# Nanobody variants against the restriction enzyme MthTI

The target is the type II restriction enzyme MthTI.

Target sequence: MSNLLQAIMNIKSIQERNLGSYKGVQDSKNRMNQMGVTLEVFLKDAFCNTFDIENKDLVYSEYFSYLGNQNNPPDMILKGGDAVEVKKITGIKTSIQLNSSYPKSKLFVSDSRITEACKNCEDWEVKDIIYAIGTIPNRVLKLMFFVYGDCYAASPSIYQRIVEEVKGGLHSTGLEFSETNELGRINRVDPLGITDLRVRGMWIIKHPIKVFKNIIPPESIKNNNFNLIALMKAEKYKQFPKKDRKRIEAEDNIEVTDVKIKDPDNPAKLLDSVLVRYDEI

Starting nanobody, numbered sequentially along the chain: EVQLVESGGGVVQPGGSLRLSCAASGFTFSEFWMSWVRQAPGKGPEWVSAISNKNFWTYYADSVKGRFTISRDNSKNTLYLQMNSLRPEDTALYYCARWGLADTMDQSSSQGTLVTVSS

Here is the predicted structure of the unmutated complex.
């Protein structure tokens, strides 16, 4: 069974192998022809250690209980393990678009956005979710940031209250609304009655580098060839197999650091957390 | 109680060298990134350098890159800053700090170590 600690060590291994490569030589292992598809394959290979294997789909079926589509979260579920949601952006300071789905502290089987295949892939009710955020300027992965949802997103009730307040405000305008799963829909708003207005929530969230700048010095990102950063609660780190924790703590060029982060539900409260880094200078 | 005690400052001529030390106690030193910060008279704090907890990575402000070297000895709970080719603009109070969320300089009895670069 795979987990994030294994994926981190596998990424480090492939990156160190590639450091010896001449950049002018056509080496396509880490080159991305299409950013979204390439990043998802890179992450599957990281969890499965299949960077050099031709028959990847067979190995993927042994490690993942669910592989998703672009329309429904999550992108993947590790067998008996965490859910993973993949996001790609081209700039280190670019906010992350979440579209019509607010960020999740945890993934619940009751979530209306997940597929029946996802609900039925295992016997589960709640899973930890990893936001795997790749920063890919010019088709080169420069930053891989893994952040657990409960370090980054608030509880669902906080977002749901905002949705209800916005819906209430729209209805108070006196405009004629139709039934919709969106925030609102107003039909026939022009004199000819040929124009409809759809009001949709388009959620965005700040990049983890901006959110966690107090524990990730900007100078430690700015000029590196590649950075890998993972952030999780201390209690989550302790749930990984002892063997994997000992391996990553002993790994050259990987640093496991105790940090404190603000609770997403109450910034006056601090959470004991673990920051894992691999910096390629 | 967390304590960070700086030493090694003094008066030196331009082009000279100094080595600063920071003795740490009251926490697990090897689990934290450490940094040097300086404050010149009448100016705000300026970050100088940082070092990762296992010495794998070091980082420097552009103003000191190539002249200063940060290091640590985790067995002695001690952080160092080797300062070479000193300039008058390096004159400042130098102090060490841990990195972490909501961290401030510790309230130790030490207020850093003064470096004065003058002829």
């Amino acid at each position: 069974m795979s987990n994030l600690l294994q994926a981190i060590m596998n990424i480090k291994s492939i990156q160190e192998r590639n450091l010896g490569s001449y950049k002018g030589v056509q080496d396509s292992k880490n080159r991305m022809n299409q950013m979204g598809v390439t990043l998802e394959v890179f992450l599957k290979d990281a969890f499965c250690n299949t960077f050099d294997i031709e028959n990847k789909d067979l190995v993927y079926s042994e490690y993942f209980s669910y592989l998703g589509n672009q329309n429904n979260p999550p992108d993947m579920i590790l067998k008996g393990g965490d859910a993973v949601e993949v996001k790609k952006i081209t700039g280190i300071k670019t906010s992350i678009q979440l579209n019509s789905s607010y960020p999740k502290s945890k993934l619940f089987v009751s979530d209306s956005r997940i597929t029946e295949a996802c609900k039925n892939c295992e016997d589960w009710e709640v899973k930890d979710i990893i936001y795997a955020i790749g920063t890919i300027p010019n088709r080169v992965l420069k930053l891989m940031f893994f952040v657990y949802g409960d370090c980054y997103a608030a509880s669902p009730s906080i977002y749901q209250r905002i949705v209800e307040e916005v819906k209430g405000g729209l209805h108070s305008t006196g405009l004629e609304f139709s039934e919709t799963n969106e925030l609102g829909r107003i039909n026939r708003v022009d004199p000819l009655g040929i124009t409809d207005l759809r009001v949709r929530g388009m959620w965005i969230i700040k990049h983890p580098i901006k959110v966690f700048k107090n524990i990730i010095p900007p100078e430690s990102i700015k000029n590196n060839n590649f950075n890998l950063i993972a952030l999780m609660k201390a209690e989550k780190y302790k749930q990984f197999p002892k063997k994997d924790r000992k391996r990553i703590e002993a790994e050259d060029n990987i640093e496991v650091t105790d940090v404190k982060i603000k609770d997403p539900d109450n910034p006056a409260k601090l959470l004991d957390s673990v920051l894992v880094r691999y910096d390629e200078i | 109680e967390v304590q960070l005690v700086e030493s090694g400052g003094g008066v030196v001529q331009p082009g000279g060298s100094l080595r600063l030390s920071c003795a740490a106690s009251g926490f697990t030193f090897s689990e934290f990134w450490m940094s040097w910060v300086r404050q010149a008279p009448g100016k705000g704090p300026e970050w100088v350098s940082a070092i990762s907890n296992k010495n794998f990575w070091t980082y420097y402000a552009d103003s000191v890159k190539g002249r200063f070297t940060i290091s640590r000895d985790n067995s002695k709970n001690t952080l160092y800053l080797q300062m070479n080719s000193l300039r008058p603009e390096d004159t400042a109070l130098y102090y060490c700090a841990r990195w972490g969320l909501a961290d401030t300089m510790d309230q130790s009895s030490s207020q850093g170590t003064l470096v004065t670069v003058s002829s």

All structures and binding effects described here are computed, and none is measured.

## Binder positions 53 and 101

The first candidate mutates binder Asn53 to Tyr, and predicted affinity decreases sharply. In the starting design, the backbone of Asn53 hydrogen bonds to Glu255, on a strand of the target. With tyrosine, the nanobody cannot be placed reliably, so there are no new contacts to interpret. One possibility is that the position has too little room for an aromatic ring. The starting design remains the template, the best design so far and the basis for the next candidate.

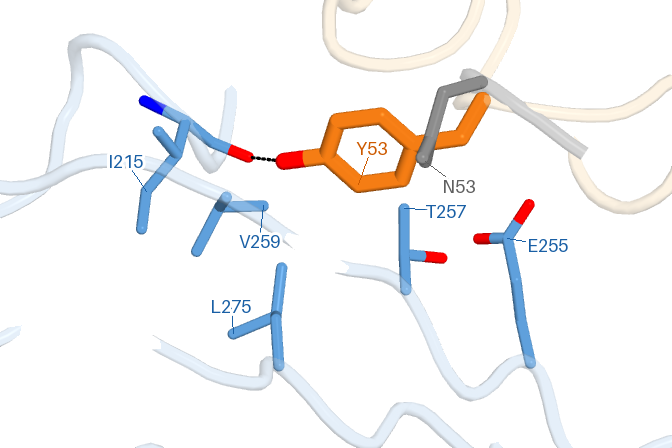
Asn53 to Tyr, with the old binder overlaid on the new pose, the old side chain in gray, the new one in orange, and target Ile215, Glu255, Thr257, Val259 and Leu275 in blue. The close-ups each come from a single predicted structure, whose polar contacts are dashed; the text counts only contacts that most of the models share.

Mutating binder Leu101 to Gln, in CDR3, is predicted to be neutral. The leucine only grazes target Asn214, Ile215 and Lys260, and the glutamine only grazes Asn214. Elsewhere, binder Tyr59 gains packing against target Asn224. With so little contact at position 101, trading a hydrophobic side chain for a polar one probably costs little. The template keeps Leu101.

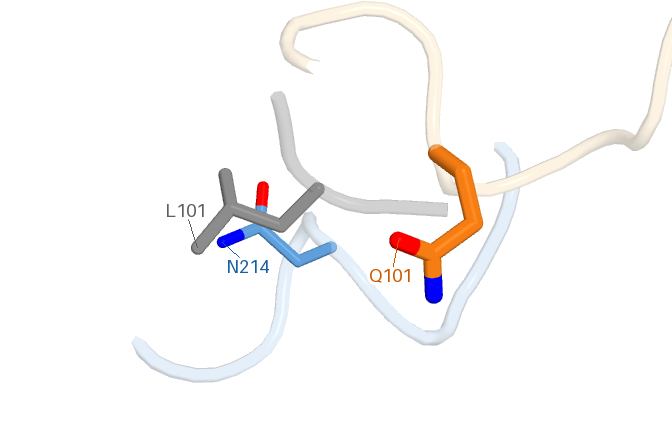
Leu101 to Gln beside target Asn214, with the old binder overlaid on the new pose.

With binder Asn53 to Ala, the candidate ranks far better. The hydrogen bond to target Glu255 survives, since it uses the binder's backbone. New hydrogen bonds appear elsewhere: from binder Glu31 to the backbone of target Asp258, from binder Trp57 to target Asn253, and between the backbones of binder Gly100 and target Asn214. Binder Lys54 loses its bond to the backbone of target Glu249.

Taken with the tyrosine result, this suggests that a small side chain at position 53 lets CDR2 settle against the target strand. The Ala53 candidate becomes the template.

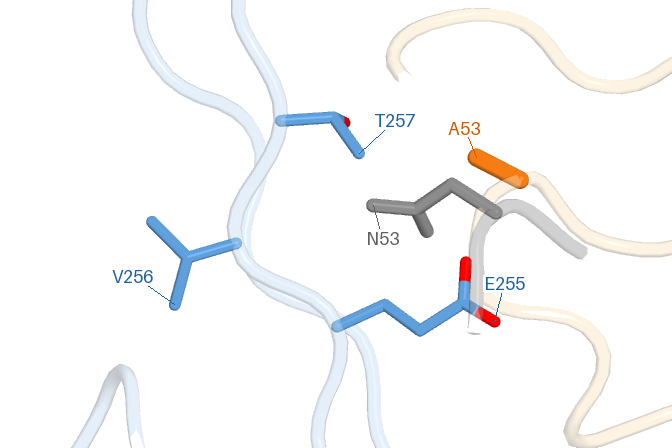
Asn53 to Ala, with target Glu255, Val256 and Thr257.

## The CDR loops along the target's strands and the Asn214 loop

The next candidate combines binder Glu31 to Asn with Phe56 to His, and it ranks about the same as the template. Asn31 keeps the hydrogen bond to the backbone of target Asp258, adds one to its side chain, and packs against Thr257 and Asp258. It also removes a negative charge from beside that aspartate. Where Phe56 lies against target residues Asp252 through Glu255, His56 packs against Asn253 and Glu255 and hydrogen bonds to Asp252, Glu255 and the Asn253 backbone.

The extra polar contacts bring no net predicted gain, perhaps because they replace bonds to water. The two mutations could also offset each other. Neither is carried forward.

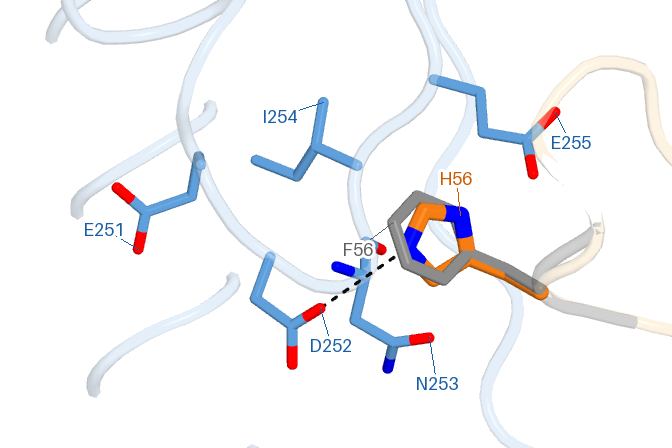
Phe56 to His, with the target stretch from Glu251 to Glu255.

Binder Glu31 to Ala, Gly100 to Trp and Ala102 to Lys are together predicted to be deleterious. Ala31 loses the bond to target Asp258 and only brushes Thr257. Trp100 exchanges glycine's backbone bond with target Asn214 for a bond to the Lys213 backbone and packing against Pro217 and Pro218. Lys102 finds no lasting contact, whereas Ala102 bonds through its backbone to target Asn214 and rests against Ile261.

The pose shifts, and binder Trp99 loses its packing against the same two prolines. The new tryptophan may be displacing its neighbour, although no single mutation can be blamed. The template is unchanged.

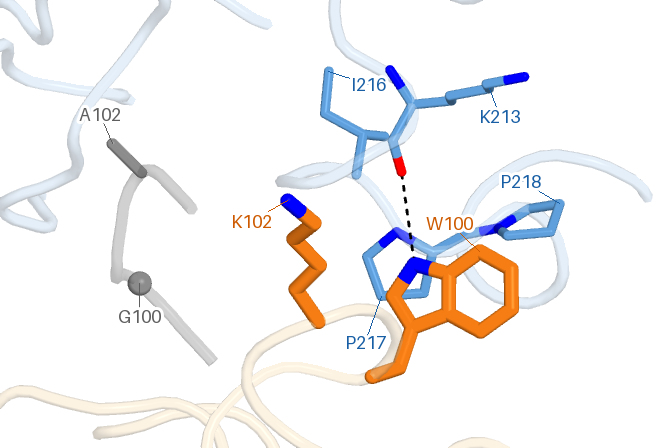
Gly100 to Trp and Ala102 to Lys, with target Lys213, Ile216, Pro217 and Pro218 and the old binder overlaid on the new pose.

A candidate carrying binder Trp33 to Asp, Trp57 to His and Gly100 to Val ranks far worse. In the template, Trp33 lies against target Pro217, Ser220 and Arg277. Trp57 covers target Asn253, Glu255, Arg277 through Asp279, and Ile281, while Gly100 bonds to the backbone of target Asn214. The mutant has no dependable binding mode. Losing two large rings and adding an acid near an acidic surface are plausible causes, but their effects cannot be separated from that of the valine. All three mutations are dropped.

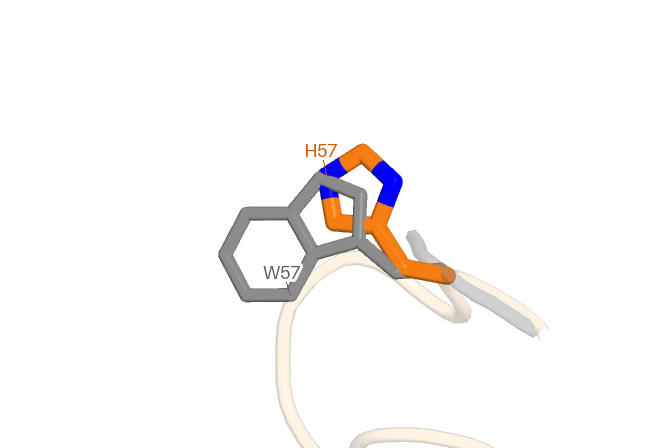
Trp57 to His, with the old binder overlaid on the new pose.

When binder Glu31 to Lys, Trp57 to Tyr and Leu101 to Tyr are combined, predicted affinity increases. Lys31 packs against target Asp258 and forms a backbone-to-backbone hydrogen bond with it, without the like-charge pairing of Glu31. Tyr57 covers less of the target than tryptophan does, but it still packs against Asn253, Glu255 and Asp279 and bonds to the backbones of Asn253 and Asp279. Tyr101 rests against target Lys260, which leucine hardly reaches.

Nearby, binder Phe32 gains packing against target Asp258, and binder Trp33 trades target Ser220 for Thr257. Charge relief and added packing may both contribute, but the gain belongs to the set. This candidate becomes the template.

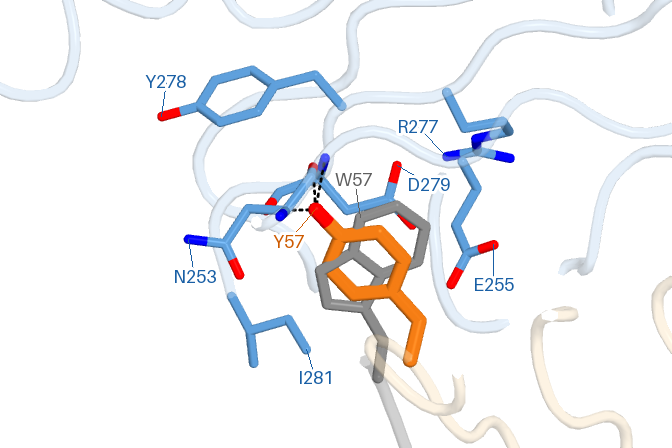
Trp57 to Tyr, with target Asn253, Glu255, Arg277, Tyr278, Asp279 and Ile281.

## Binder positions 102 and 59

Mutating binder Ala102 to Leu leaves predicted affinity essentially unchanged. In this template, neither side chain makes a persistent contact with the target, so the extra hydrophobic surface apparently has nothing to cover. Elsewhere, binder Asp103 gains a hydrogen bond to target Asn214, while binder Tyr60 and Lys65 lose their polar contacts with target Glu219. Ala102 stays in the template.

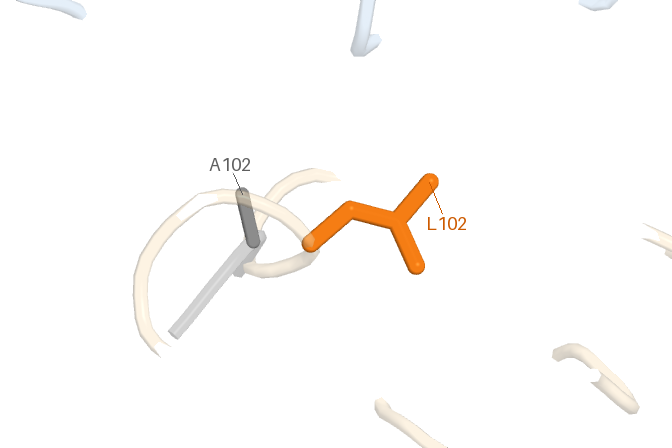
Ala102 to Leu, with no target residue near enough to be drawn.

Binder Tyr59 to His is predicted to be strongly deleterious. Tyr59, at the end of CDR2, packs against target Pro217, Glu219, Ser220 and Asn224, in and around a short helix. It also hydrogen bonds to both Asn224 and Asp279, linking that region to a target strand. Histidine retains only the packing against Ser220, and binder Trp33 loses its contact with target Pro217. The shorter ring probably cannot span the distance that tyrosine and its hydroxyl cover. The template keeps Tyr59.

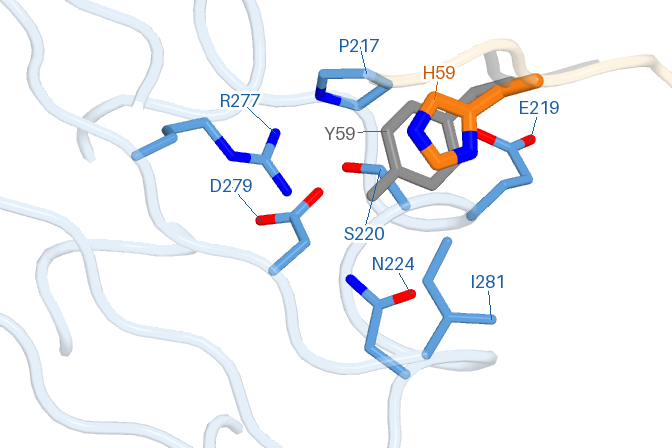
Tyr59 to His, with target residues including Pro217, Glu219, Ser220, Asn224 and Asp279.

The candidate with binder Tyr59 to Gln ranks worse. Glutamine packs against target Pro218 and hydrogen bonds to Ser220, but the bonds to Asn224 and Asp279 are again missing. Salt bridges from binder Asp62 to target Lys222 and from binder Lys65 to target Glu219 also disappear, although binder Lys31 gains one with target Asp258. A flexible polar chain seems able to find other partners without replacing tyrosine's reach and broad face. The mutation is not kept.

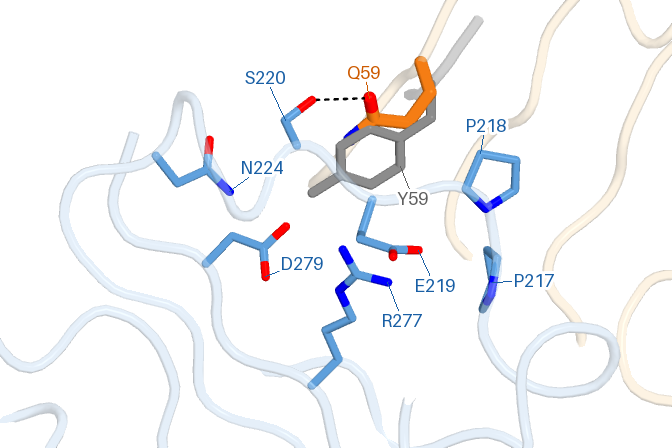
Tyr59 to Gln, with target residues including Pro218, Ser220, Asn224 and Asp279.

Binder Ala102 to Gly is predicted to be beneficial. Alanine has no stable target contact, and glycine only skims target Lys260 and Leu270. Binder Trp33 loses packing against target Arg277, and binder Trp99 loses contacts with target Asn214 and the Ile215 backbone, so the contacts do not explain the gain. Since leucine is neutral here, glycine's backbone freedom may matter more than side-chain size. Gly102 enters the template.

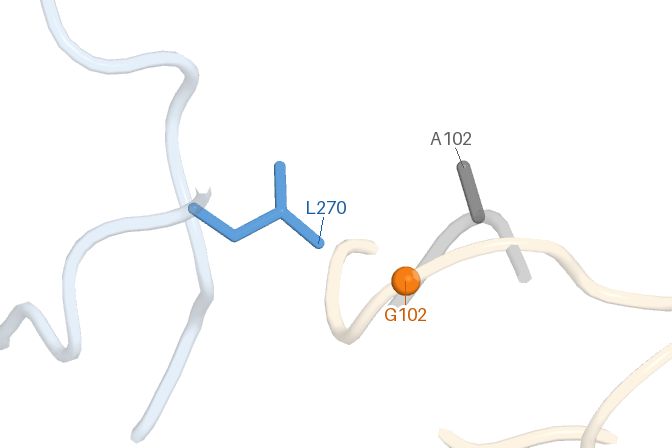
Ala102 to Gly near target Leu270, with the old binder overlaid on the new pose.

## Aromatic positions in CDR1 and CDR2

With binder Phe56 to Tyr, the candidate ranks level with the template. Tyrosine preserves packing against target Asp252, Asn253 and Glu255, along with the bond from its own backbone to Glu255. It adds a hydrogen bond to Asp252 and gives up packing against Ile254. Farther away, binder Tyr60 and Lys65 lose contact with target Glu219. The ring appears to do the useful work, with no net benefit from the hydroxyl, and Phe56 is retained.

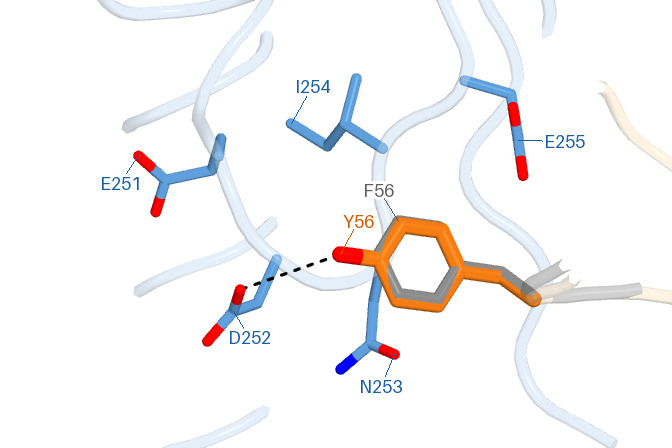
Phe56 to Tyr, with target Glu251, Asp252, Asn253, Ile254 and Glu255.

For binder Phe32 to Pro, Trp33 to Asp and Asn55 to Tyr together, predicted affinity decreases greatly. In the template, Phe32 rests against target Asp258, Trp33 sits against target Pro217 and Thr257, and Asn55 makes only glancing contact with target Glu255. No trustworthy pose emerges for the mutant. Proline may distort CDR1, and aspartate replaces a broad packing surface with a small charged group. Both candidates containing Asp33 rank far worse, which casts suspicion on it, though neither isolates it. The template stands.

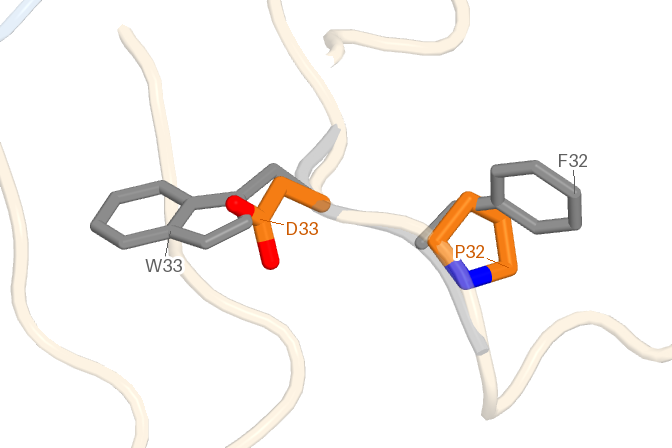
Trp33 to Asp and Phe32 to Pro, with the old binder overlaid on the new pose.

Mutating binder Phe56 to Gly gives a candidate that ranks far worse. Packing along target Asp252 through Glu255 shrinks to a faint contact with Glu255, and the backbone hydrogen bond at this position is gone. Binder Ser52 also stops packing against target Glu255, and binder Tyr57 loses its bond to the backbone of target Asn253. Tyrosine is tolerated here, as is histidine alongside Asn31, so a ring probably both covers the target loop and steadies CDR2. Phe56 stays.

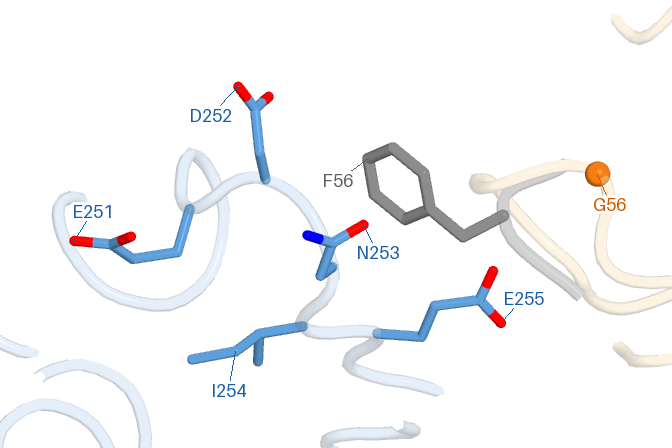
Phe56 to Gly, with target residues Glu251 through Glu255.

## The interface as a whole

The best design carries Glu31 to Lys, Asn53 to Ala, Trp57 to Tyr, Leu101 to Tyr and Ala102 to Gly. It ranks far better than the starting nanobody, and its interface is predicted with confidence.

Final sequence: EVQLVESGGGVVQPGGSLRLSCAASGFTFSKFWMSWVRQAPGKGPEWVSAISAKNFYTYYADSVKGRFTISRDNSKNTLYLQMNSLRPEDTALYYCARWGYGDTMDQSSSQGTLVTVSS

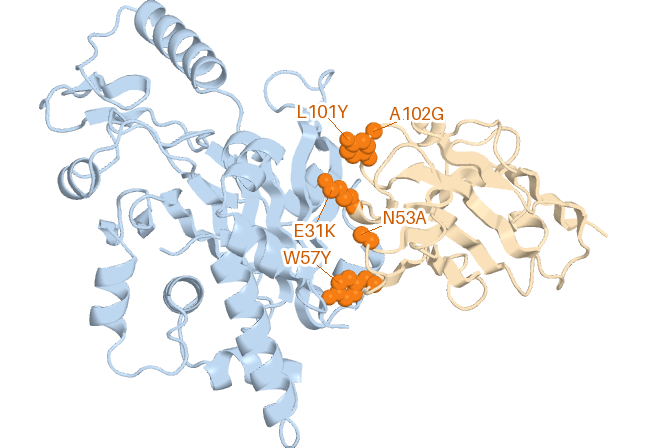
The final complex, with the target in pale blue, the binder in pale orange, and side chains that differ from the start as orange spheres.

Around target Glu255, the predictions favor a CDR2 that combines backbone hydrogen bonds with aromatic packing. This means a small residue at binder position 53 and a ring at 56, with binder Ser52 and Lys54 supplying further hydrogen bonds. Between target Asn224 and Asp279, they favor tyrosine at binder position 59. Binder Trp33 and Trp99 cover target Pro217, while binder Asp62 and Lys65 pair with target Lys222 and Glu219, although none of these four binder residues is tested alone.

Binder Lys31, Tyr57 and Tyr101 are favored as a group, placing a positive charge by target Asp258 and rings against target Asp279 and Lys260. Glycine is preferred at binder position 102, possibly for its flexibility.

The predictions disfavor a bulky ring at binder position 53, removal of the ring at 56, and shorter polar replacements at 59. They also disfavor the tested combinations that put aspartate at 33 or a larger residue at 100. Extra hydrogen bonds from position 56 bring no predicted gain, so preserving its packing appears to matter more than adding polar groups.